An isoleucine on a helix of DNA polymerase III subunit delta' lies at the heart of this binding site, among nonpolar side chains interspersed with polar and charged ones. A 63-residue minibinder meets that surface with two helices. All structures and outcomes described here are computed, and none has been measured.

Target sequence: MQQQLMQAIKNDKLSHAYLFEGSNKQALKEEAISFASAIICGDDEICHTRIAAHNHSDFLIMETEEATIKKEMIEEVLHKMNQKPIEGSYKVYIIVDFDKVTTQGENSILKFLEEPPGNTIALLLTSAPNEILPTIHSRCQHISVQDRQDISLTLSGQIPVPILMTLSKLLMSEDEAISWYTEKNFGEVRSQVVNWLQTLLNGDMMGLIQVSELQSHISERVSQQIALDMVQLFLQDILYLQLNEQSVSSFPDYEVVIQRISQKITIQQSINMIEAALSAKQKLLQYVNAALVFEQMAIKIVGEVRT

Starting binder, the first lead: SGAKKRRKAELEKEIKKNMKITLDYADQMVANINNGKIYSKTDKKYRKTFRYAQELILEYDAL

This is the structural model for those sequences.
Amino acid sequence: MQQQLMQAIKNDKLSHAYLFEGSNKQALKEEAISFASAIICGDDEICHTRIAAHNHSDFLIMETEEATIKKEMIEEVLHKMNQKPIEGSYKVYIIVDFDKVTTQGENSILKFLEEPPGNTIALLLTSAPNEILPTIHSRCQHISVQDRQDISLTLSGQIPVPILMTLSKLLMSEDEAISWYTEKNFGEVRSQVVNWLQTLLNGDMMGLIQVSELQSHISERVSQQIALDMVQLFLQDILYLQLNEQSVSSFPDYEVVIQRISQKITIQQSINMIEAALSAKQKLLQYVNAALVFEQMAIKIVGEVRT
Amino acid sequence: SGAKKRRKAELEKEIKKNMKITLDYADQMVANINNGKIYSKTDKKYRKTFRYAQELILEYDAL
Repeated sequence: MQQQLMQAIKNDKLSHAYLFEGSNKQALKEEAISFASAIICGDDEICHTRIAAHNHSDFLIMETEEATIKKEMIEEVLHKMNQKPIEGSYKVYIIVDFDKVTTQGENSILKFLEEPPGNTIALLLTSAPNEILPTIHSRCQHISVQDRQDISLTLSGQIPVPILMTLSKLLMSEDEAISWYTEKNFGEVRSQVVNWLQTLLNGDMMGLIQVSELQSHISERVSQQIALDMVQLFLQDILYLQLNEQSVSSFPDYEVVIQRISQKITIQQSINMIEAALSAKQKLLQYVNAALVFEQMAIKIVGEVRT
Repeated sequence: SGAKKRRKAELEKEIKKNMKITLDYADQMVANINNGKIYSKTDKKYRKTFRYAQELILEYDAL
């Protein structure tokens, strides 16, 4: 359990709502249950066993195999939590895959998050935080849960190591990583992004022509988001090498290329290009047309290199 | 060769100019989208300047 959460319990500074964000659903659940158990049980070993068995009157975990979490499911959770704690000082509820909640369901929980009854604490778990309403985000304390033991160790025999190193930085689950590699042709998408980015980083303006070809490999919004993440990761590998931060971590198969580029450009140019990539990611989140986003980023990157 | 070098230098200046214009239209389009405003005119101007810059780049590369 994270030090931040332990300090919140120790100092009696618990928030009414937490949004646990991460790519690994099991890691999210384990962290949230550990936090709930510490809140409800303190040092009571029998109580901890009951929480682990989902057998405690002040603890509720809601998880569904269905594609959506409907308003009625949310209202049932809220109804149960609208009562005073029975055995302890707090009631804690966990909603797994909160990004599955319908807009109607999200709106139903807002009132509860604004003025929660008694000592009730919400733990909302998501692997897709961008799909959650900003009004929910503003009412929750955000907890980032990273699995550092993590897809690179468990998948090393199934996915080529260089590709796996990139995937591990994208904060996706093991199942998502396997799906991307086997079903969504991640190896080819990765190659296309890096080859295109190399053209730009060499100061070759043909990269502004080639951007249309890249778009044909990333037609889906999620693929476009991942392509921008890879641009950022590649530029970060260059910057970290320039700062003597050691080995290339996201694109080890391009280490020679990255070393050569790191010697050709300044640290400030690397920073400016990373900022262009971050700005592009923000624009894509704001529903700016993907072609515009990639073209504008490409102009900024090639322009920076040619200054 | 002297003529080719001079044309490349002219193309570089014109490409830079049109990239700056293209970026200005891109920024206007993003601002209009974020403010819920109509952006179809800005989109047309963006595409025209970007396409023109691409044509200049293809000429530059052929030299």

Problem. How does the binder respond to Val30 to Phe in helix 1, together with Gln54 to Leu in helix 2?

Solution. Predicted binding is about the same, so the current lead stays. Phe30 leaves target Val288 and reaches Tyr287, Leu292, Val293 and Gln296. Leu54 replaces a hydrogen bond to the backbone of target Leu208 with nonpolar contact. Gains and losses may cancel.

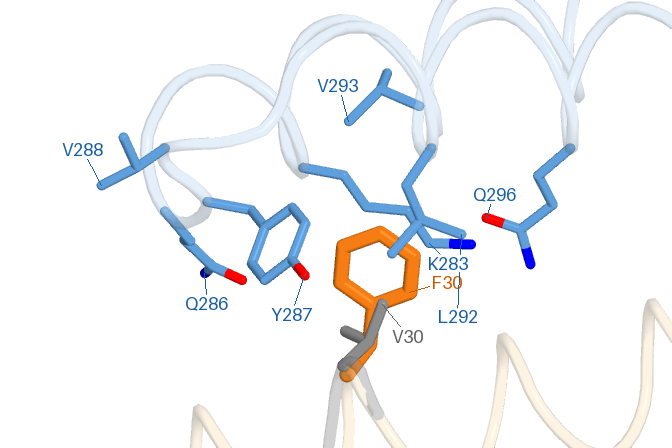
Val30 to Phe, with the old side chain gray, the new one orange, and target residues including Tyr287, Val288 and Leu292 blue. Throughout, dashed lines are the polar contacts of just the one model drawn; some don't hold up in repeat predictions, and the text doesn't count them.

Problem. What follows from Glu12 to Phe in helix 1 and Tyr46 to Met in helix 2?

Solution. The pair is predicted to weaken binding and is dropped. Glu12 forms a salt bridge with target Arg306, and Tyr46 hydrogen-bonds to target Glu295. Neither replacement can do the same, a plausible cause, though the candidate cannot be placed reliably on the target.

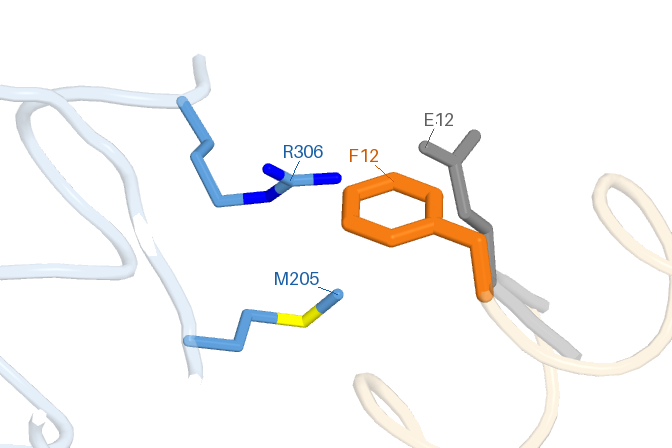
Glu12 to Phe, laid onto the lead's pose, beside target Met205 and Arg306.

Problem. Does Asp61 to Asn, late in helix 2, alter binding?

Solution. Expected affinity is essentially unchanged, and Asp61 stays. Both side chains rest against target Met206, which suggests that this contact does not need a charge.

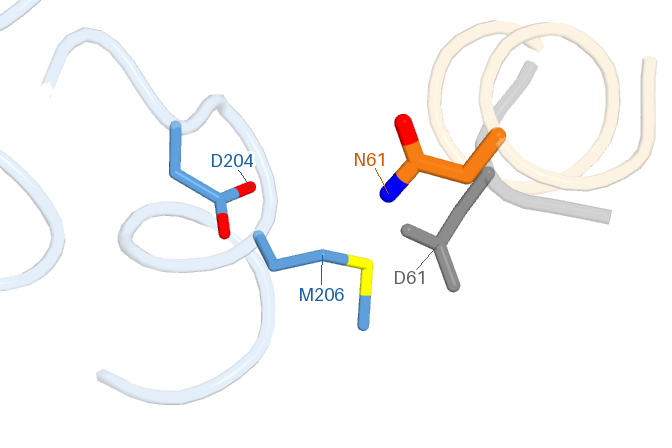
Asp61 to Asn, with target Asp204 and Met206.

Problem. What do Tyr60 to Phe and Asp61 to Glu, neighbors in helix 2, do together?

Solution. They are computed to be neutral and are not kept. Phe60 covers target Met205 as tyrosine does, so the hydroxyl appears dispensable. Glu61 still touches target Met206 but brings its negative charge near that of target Asp204.

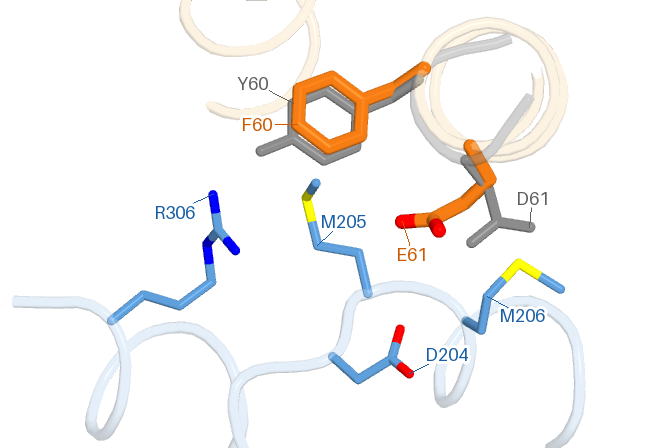
Tyr60 to Phe and Asp61 to Glu, near target Asp204, Met205 and Met206.

Problem. How does Leu23 to Pro in helix 1 fare?

Solution. This mutation is expected to hurt binding, and Leu23 remains. Leucine nestles among target Gln296, Ile299 and Lys300, whereas the proline candidate has no dependable pose. Proline offers less nonpolar surface and lacks a backbone NH, so it probably disturbs both packing and helix.

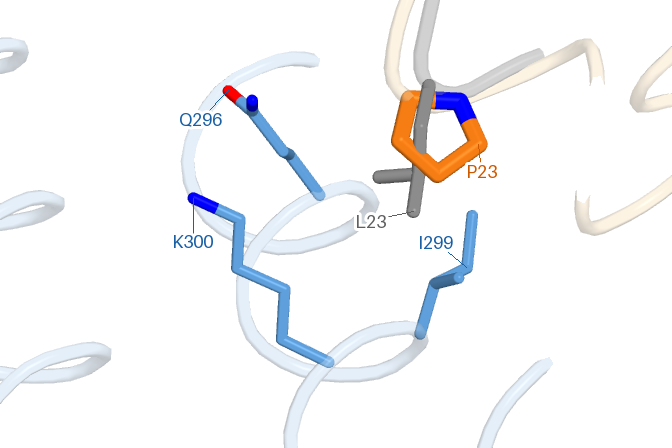
Leu23 to Pro, facing target Gln296, Ile299 and Lys300.

Problem. A candidate combines Ile33 to Gln in the loop with Ile57 to Val in helix 2. What is the result?

Solution. It is predicted to strengthen binding greatly and becomes the current lead. Gln33 keeps the contact with target Val288 and adds a hydrogen bond to the backbone of Gln286, which an isoleucine side chain cannot make. The smaller Val57 stays on target Met205 and Met206 while withdrawing from Leu208 and Ile209. Either the new bond or an easier fit could contribute, as neither mutation is tested alone.

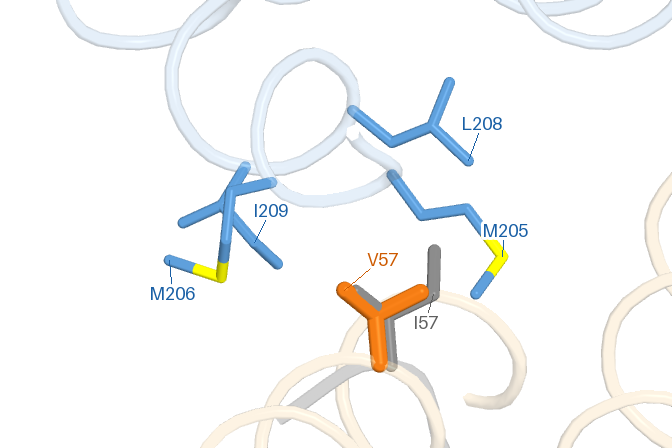
Ile57 to Val, among target Met205, Met206, Leu208 and Ile209.

Problem. What is the effect of Asp27 to Pro in helix 1?

Solution. It is computed to be strongly unfavorable and is discarded. Asp27 hydrogen-bonds to target Gln296. Proline cannot supply that bond and may kink the helix, which could explain why the candidate's placement is uncertain.

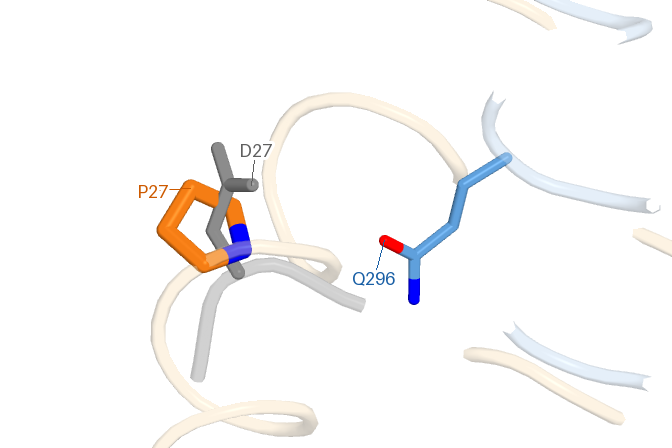
Asp27 to Pro, opposite target Gln296.

Problem. How do Gln54 to Leu and Ala62 to Lys, both in helix 2, compare with the current lead?

Solution. They are expected to reduce affinity sharply, so neither is kept. No clear binding arrangement emerges. Leucine forfeits the hydrogen bond from Gln54 to target Leu208, while Ala62 has no stable contact to lose. Since Leu54 is tolerated alongside Phe30 in the starting binder, the lost bond is an incomplete explanation, and Lys62 or the different background may matter.

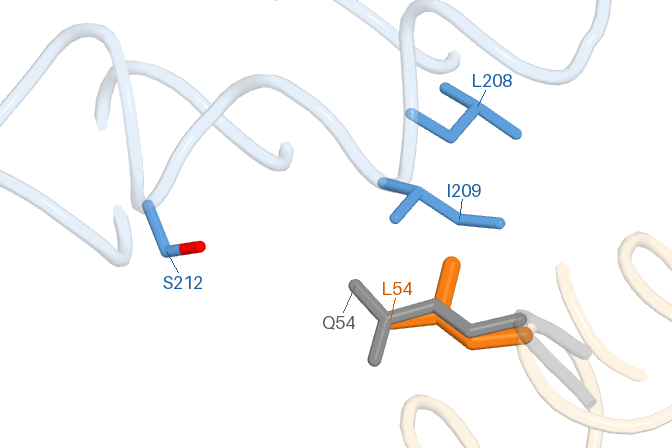
Gln54 to Leu, by target Leu208, Ile209 and Ser212.

Problem. What happens with Arg47 to Lys in helix 2?

Solution. The swap is predicted to impair binding, and arginine stays. Arg47 forms a salt bridge with target Glu295, but Lys47 finds no lasting partner. Arginine's reach and broad charged group may matter more than charge alone.

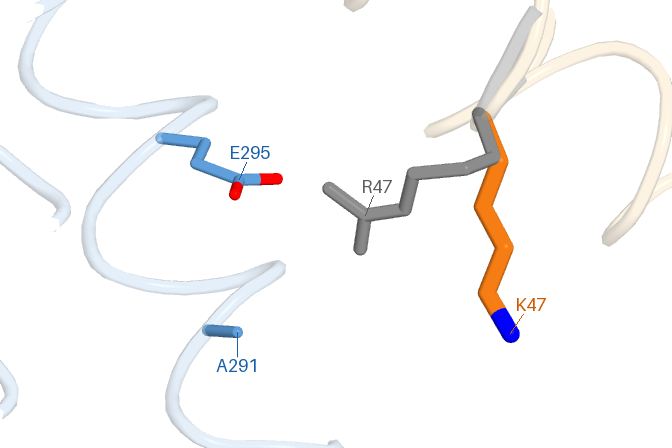
Arg47 to Lys, with target Ala291 and Glu295.

Problem. How does the interface take Leu58 to Glu in helix 2?

Solution. The mutation is predicted to weaken binding greatly and is set aside. Leu58 lies across target Met206 and Ile209, while Glu58 retains only Ile209. A carboxylate probably pays heavily for shedding water on this oily patch.

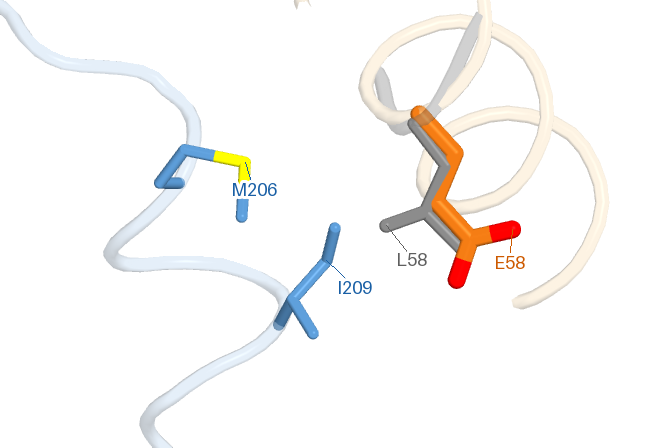
Leu58 to Glu, beside target Met206 and Ile209.

Problem. What comes of pairing Leu23 to Glu in helix 1 with Tyr46 to Gln in helix 2?

Solution. This candidate is computed to be highly unfavorable, and the current lead stands. It puts a charge where leucine meets target Ile299 and removes the tyrosine that touches target Leu292 and bonds to Glu295. Either change could be responsible, and the new contacts cannot be modelled reliably.

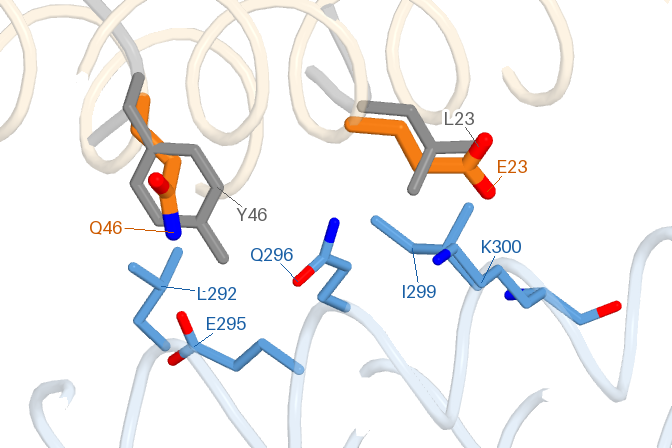
Leu23 to Glu and Tyr46 to Gln, laid onto the lead's pose, with target Leu292, Glu295 and Ile299.

Problem. Where do Ala26 to Leu in helix 1 and Gln54 to Val in helix 2 leave the binder?

Solution. Together they are expected to hurt binding severely and are rejected. The candidate's position on the target is unresolved. Ala26 sits against target Gln296, where leucine may be too bulky, and valine cannot reproduce the hydrogen bond from Gln54 to target Leu208.

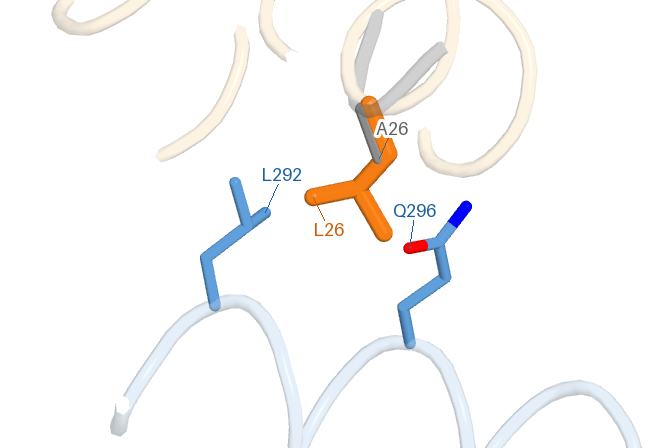
Ala26 to Leu, laid onto the lead's pose, near target Leu292 and Gln296.

Problem. How does a candidate with Arg47 to Asn and Val57 to Asp, both in helix 2, perform?

Solution. The combination is predicted to impair binding substantially, leaving the current lead in place. Asparagine cannot replace the salt bridge from Arg47 to target Glu295, and aspartate brings a charge to the spot where Val57 rests on target Met205 and Met206. Both are plausible costs, but they are not tested separately, and the model does not settle on a bound position.

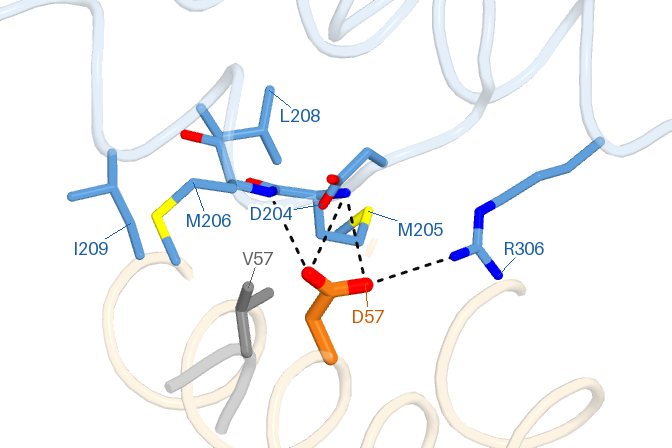
Val57 to Asp, near target Asp204, Met205, Met206 and Ile209.

Problem. What does Met29 to Ala in helix 1 do?

Solution. It is expected to enhance affinity and joins the current lead. Met29 leans on target Leu292, which Ala29 only grazes, and binder Gln33 loses its hydrogen bond to target Gln286. These contacts do not explain the gain, though alanine's preference for helices may play a part.

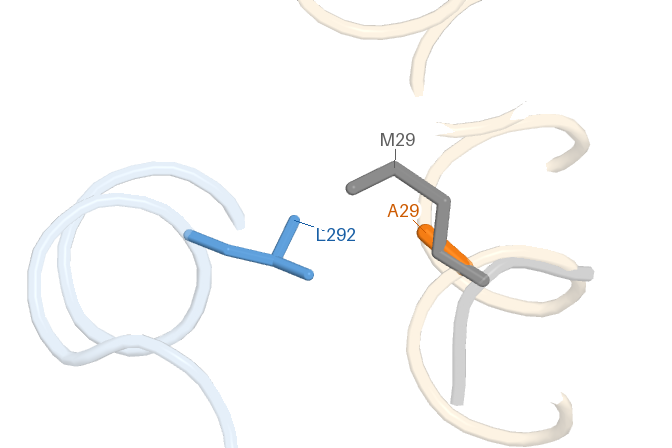
Met29 to Ala, beside target Leu292.

Problem. What results from Asp43 to Met in helix 2?

Solution. This mutation is computed to be favorable and is carried forward. Asp43 has no consistent partner on the target, whereas Met43 lies against target Asn289 and Leu292. The long, flexible, nonpolar side chain probably helps by covering surface that aspartate leaves open. Elsewhere, binder Asp61 comes close to the like charge of target Asp204, apparently without cancelling the gain.

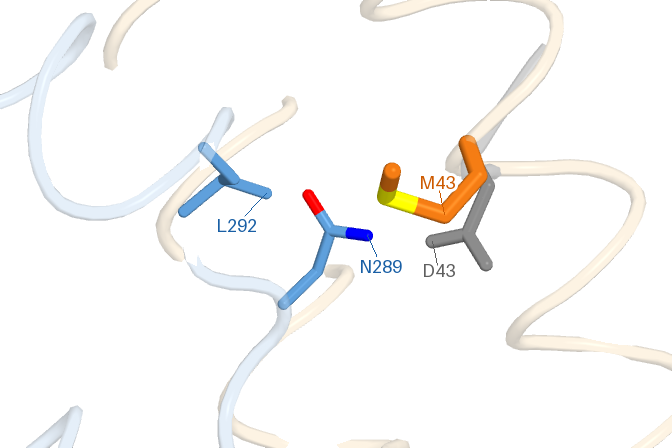
Asp43 to Met, with target Asn289 and Leu292.

The best design overall carries Met29 to Ala, Ile33 to Gln, Asp43 to Met and Ile57 to Val. It is predicted to bind far better than the starting binder, and its interface is modelled with confidence.

Final binder: SGAKKRRKAELEKEIKKNMKITLDYADQAVANQNNGKIYSKTMKKYRKTFRYAQELVLEYDAL

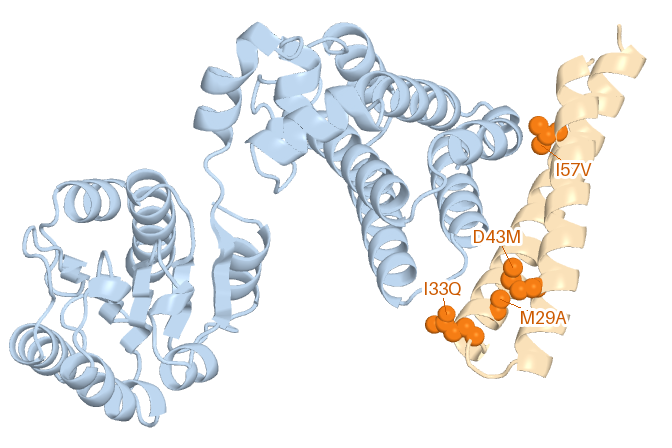
The final complex, with the target pale blue, the binder pale orange, and the side chains that differ from the start as orange spheres.

The predictions favor a binder that covers this target's nonpolar patches with nonpolar side chains. Binder Met19, Thr22, Leu23 and Phe50 gather around the central isoleucine, target Ile299. Binder Ile15, Val57, Leu58 and an aromatic ring at position 60 cover the patch formed by target Met205, Met206 and Ile209. Binder Ala26, Met43 and Tyr46 meet target Leu292, with alanine preferred to methionine at nearby position 29. Binder Val30 and Gln33 rest on target Val288, and the evidence for Gln33 and Val57 applies only to the pair.

The favored design also keeps polar links from binder Glu12 to target Arg306, Asp27 to target Gln296, Tyr46 to target Glu295, and Gln54 to the backbone of target Leu208. Arginine is preferred to lysine at binder position 47, although its salt bridge is absent from the final model, while position 61 is more forgiving. The predictions argue against proline at positions 23 and 27 and against a negative charge at 58. On the less direct evidence of paired mutations, they also discourage acidic side chains at 23 and 57, extra bulk at 26, and replacing Tyr46.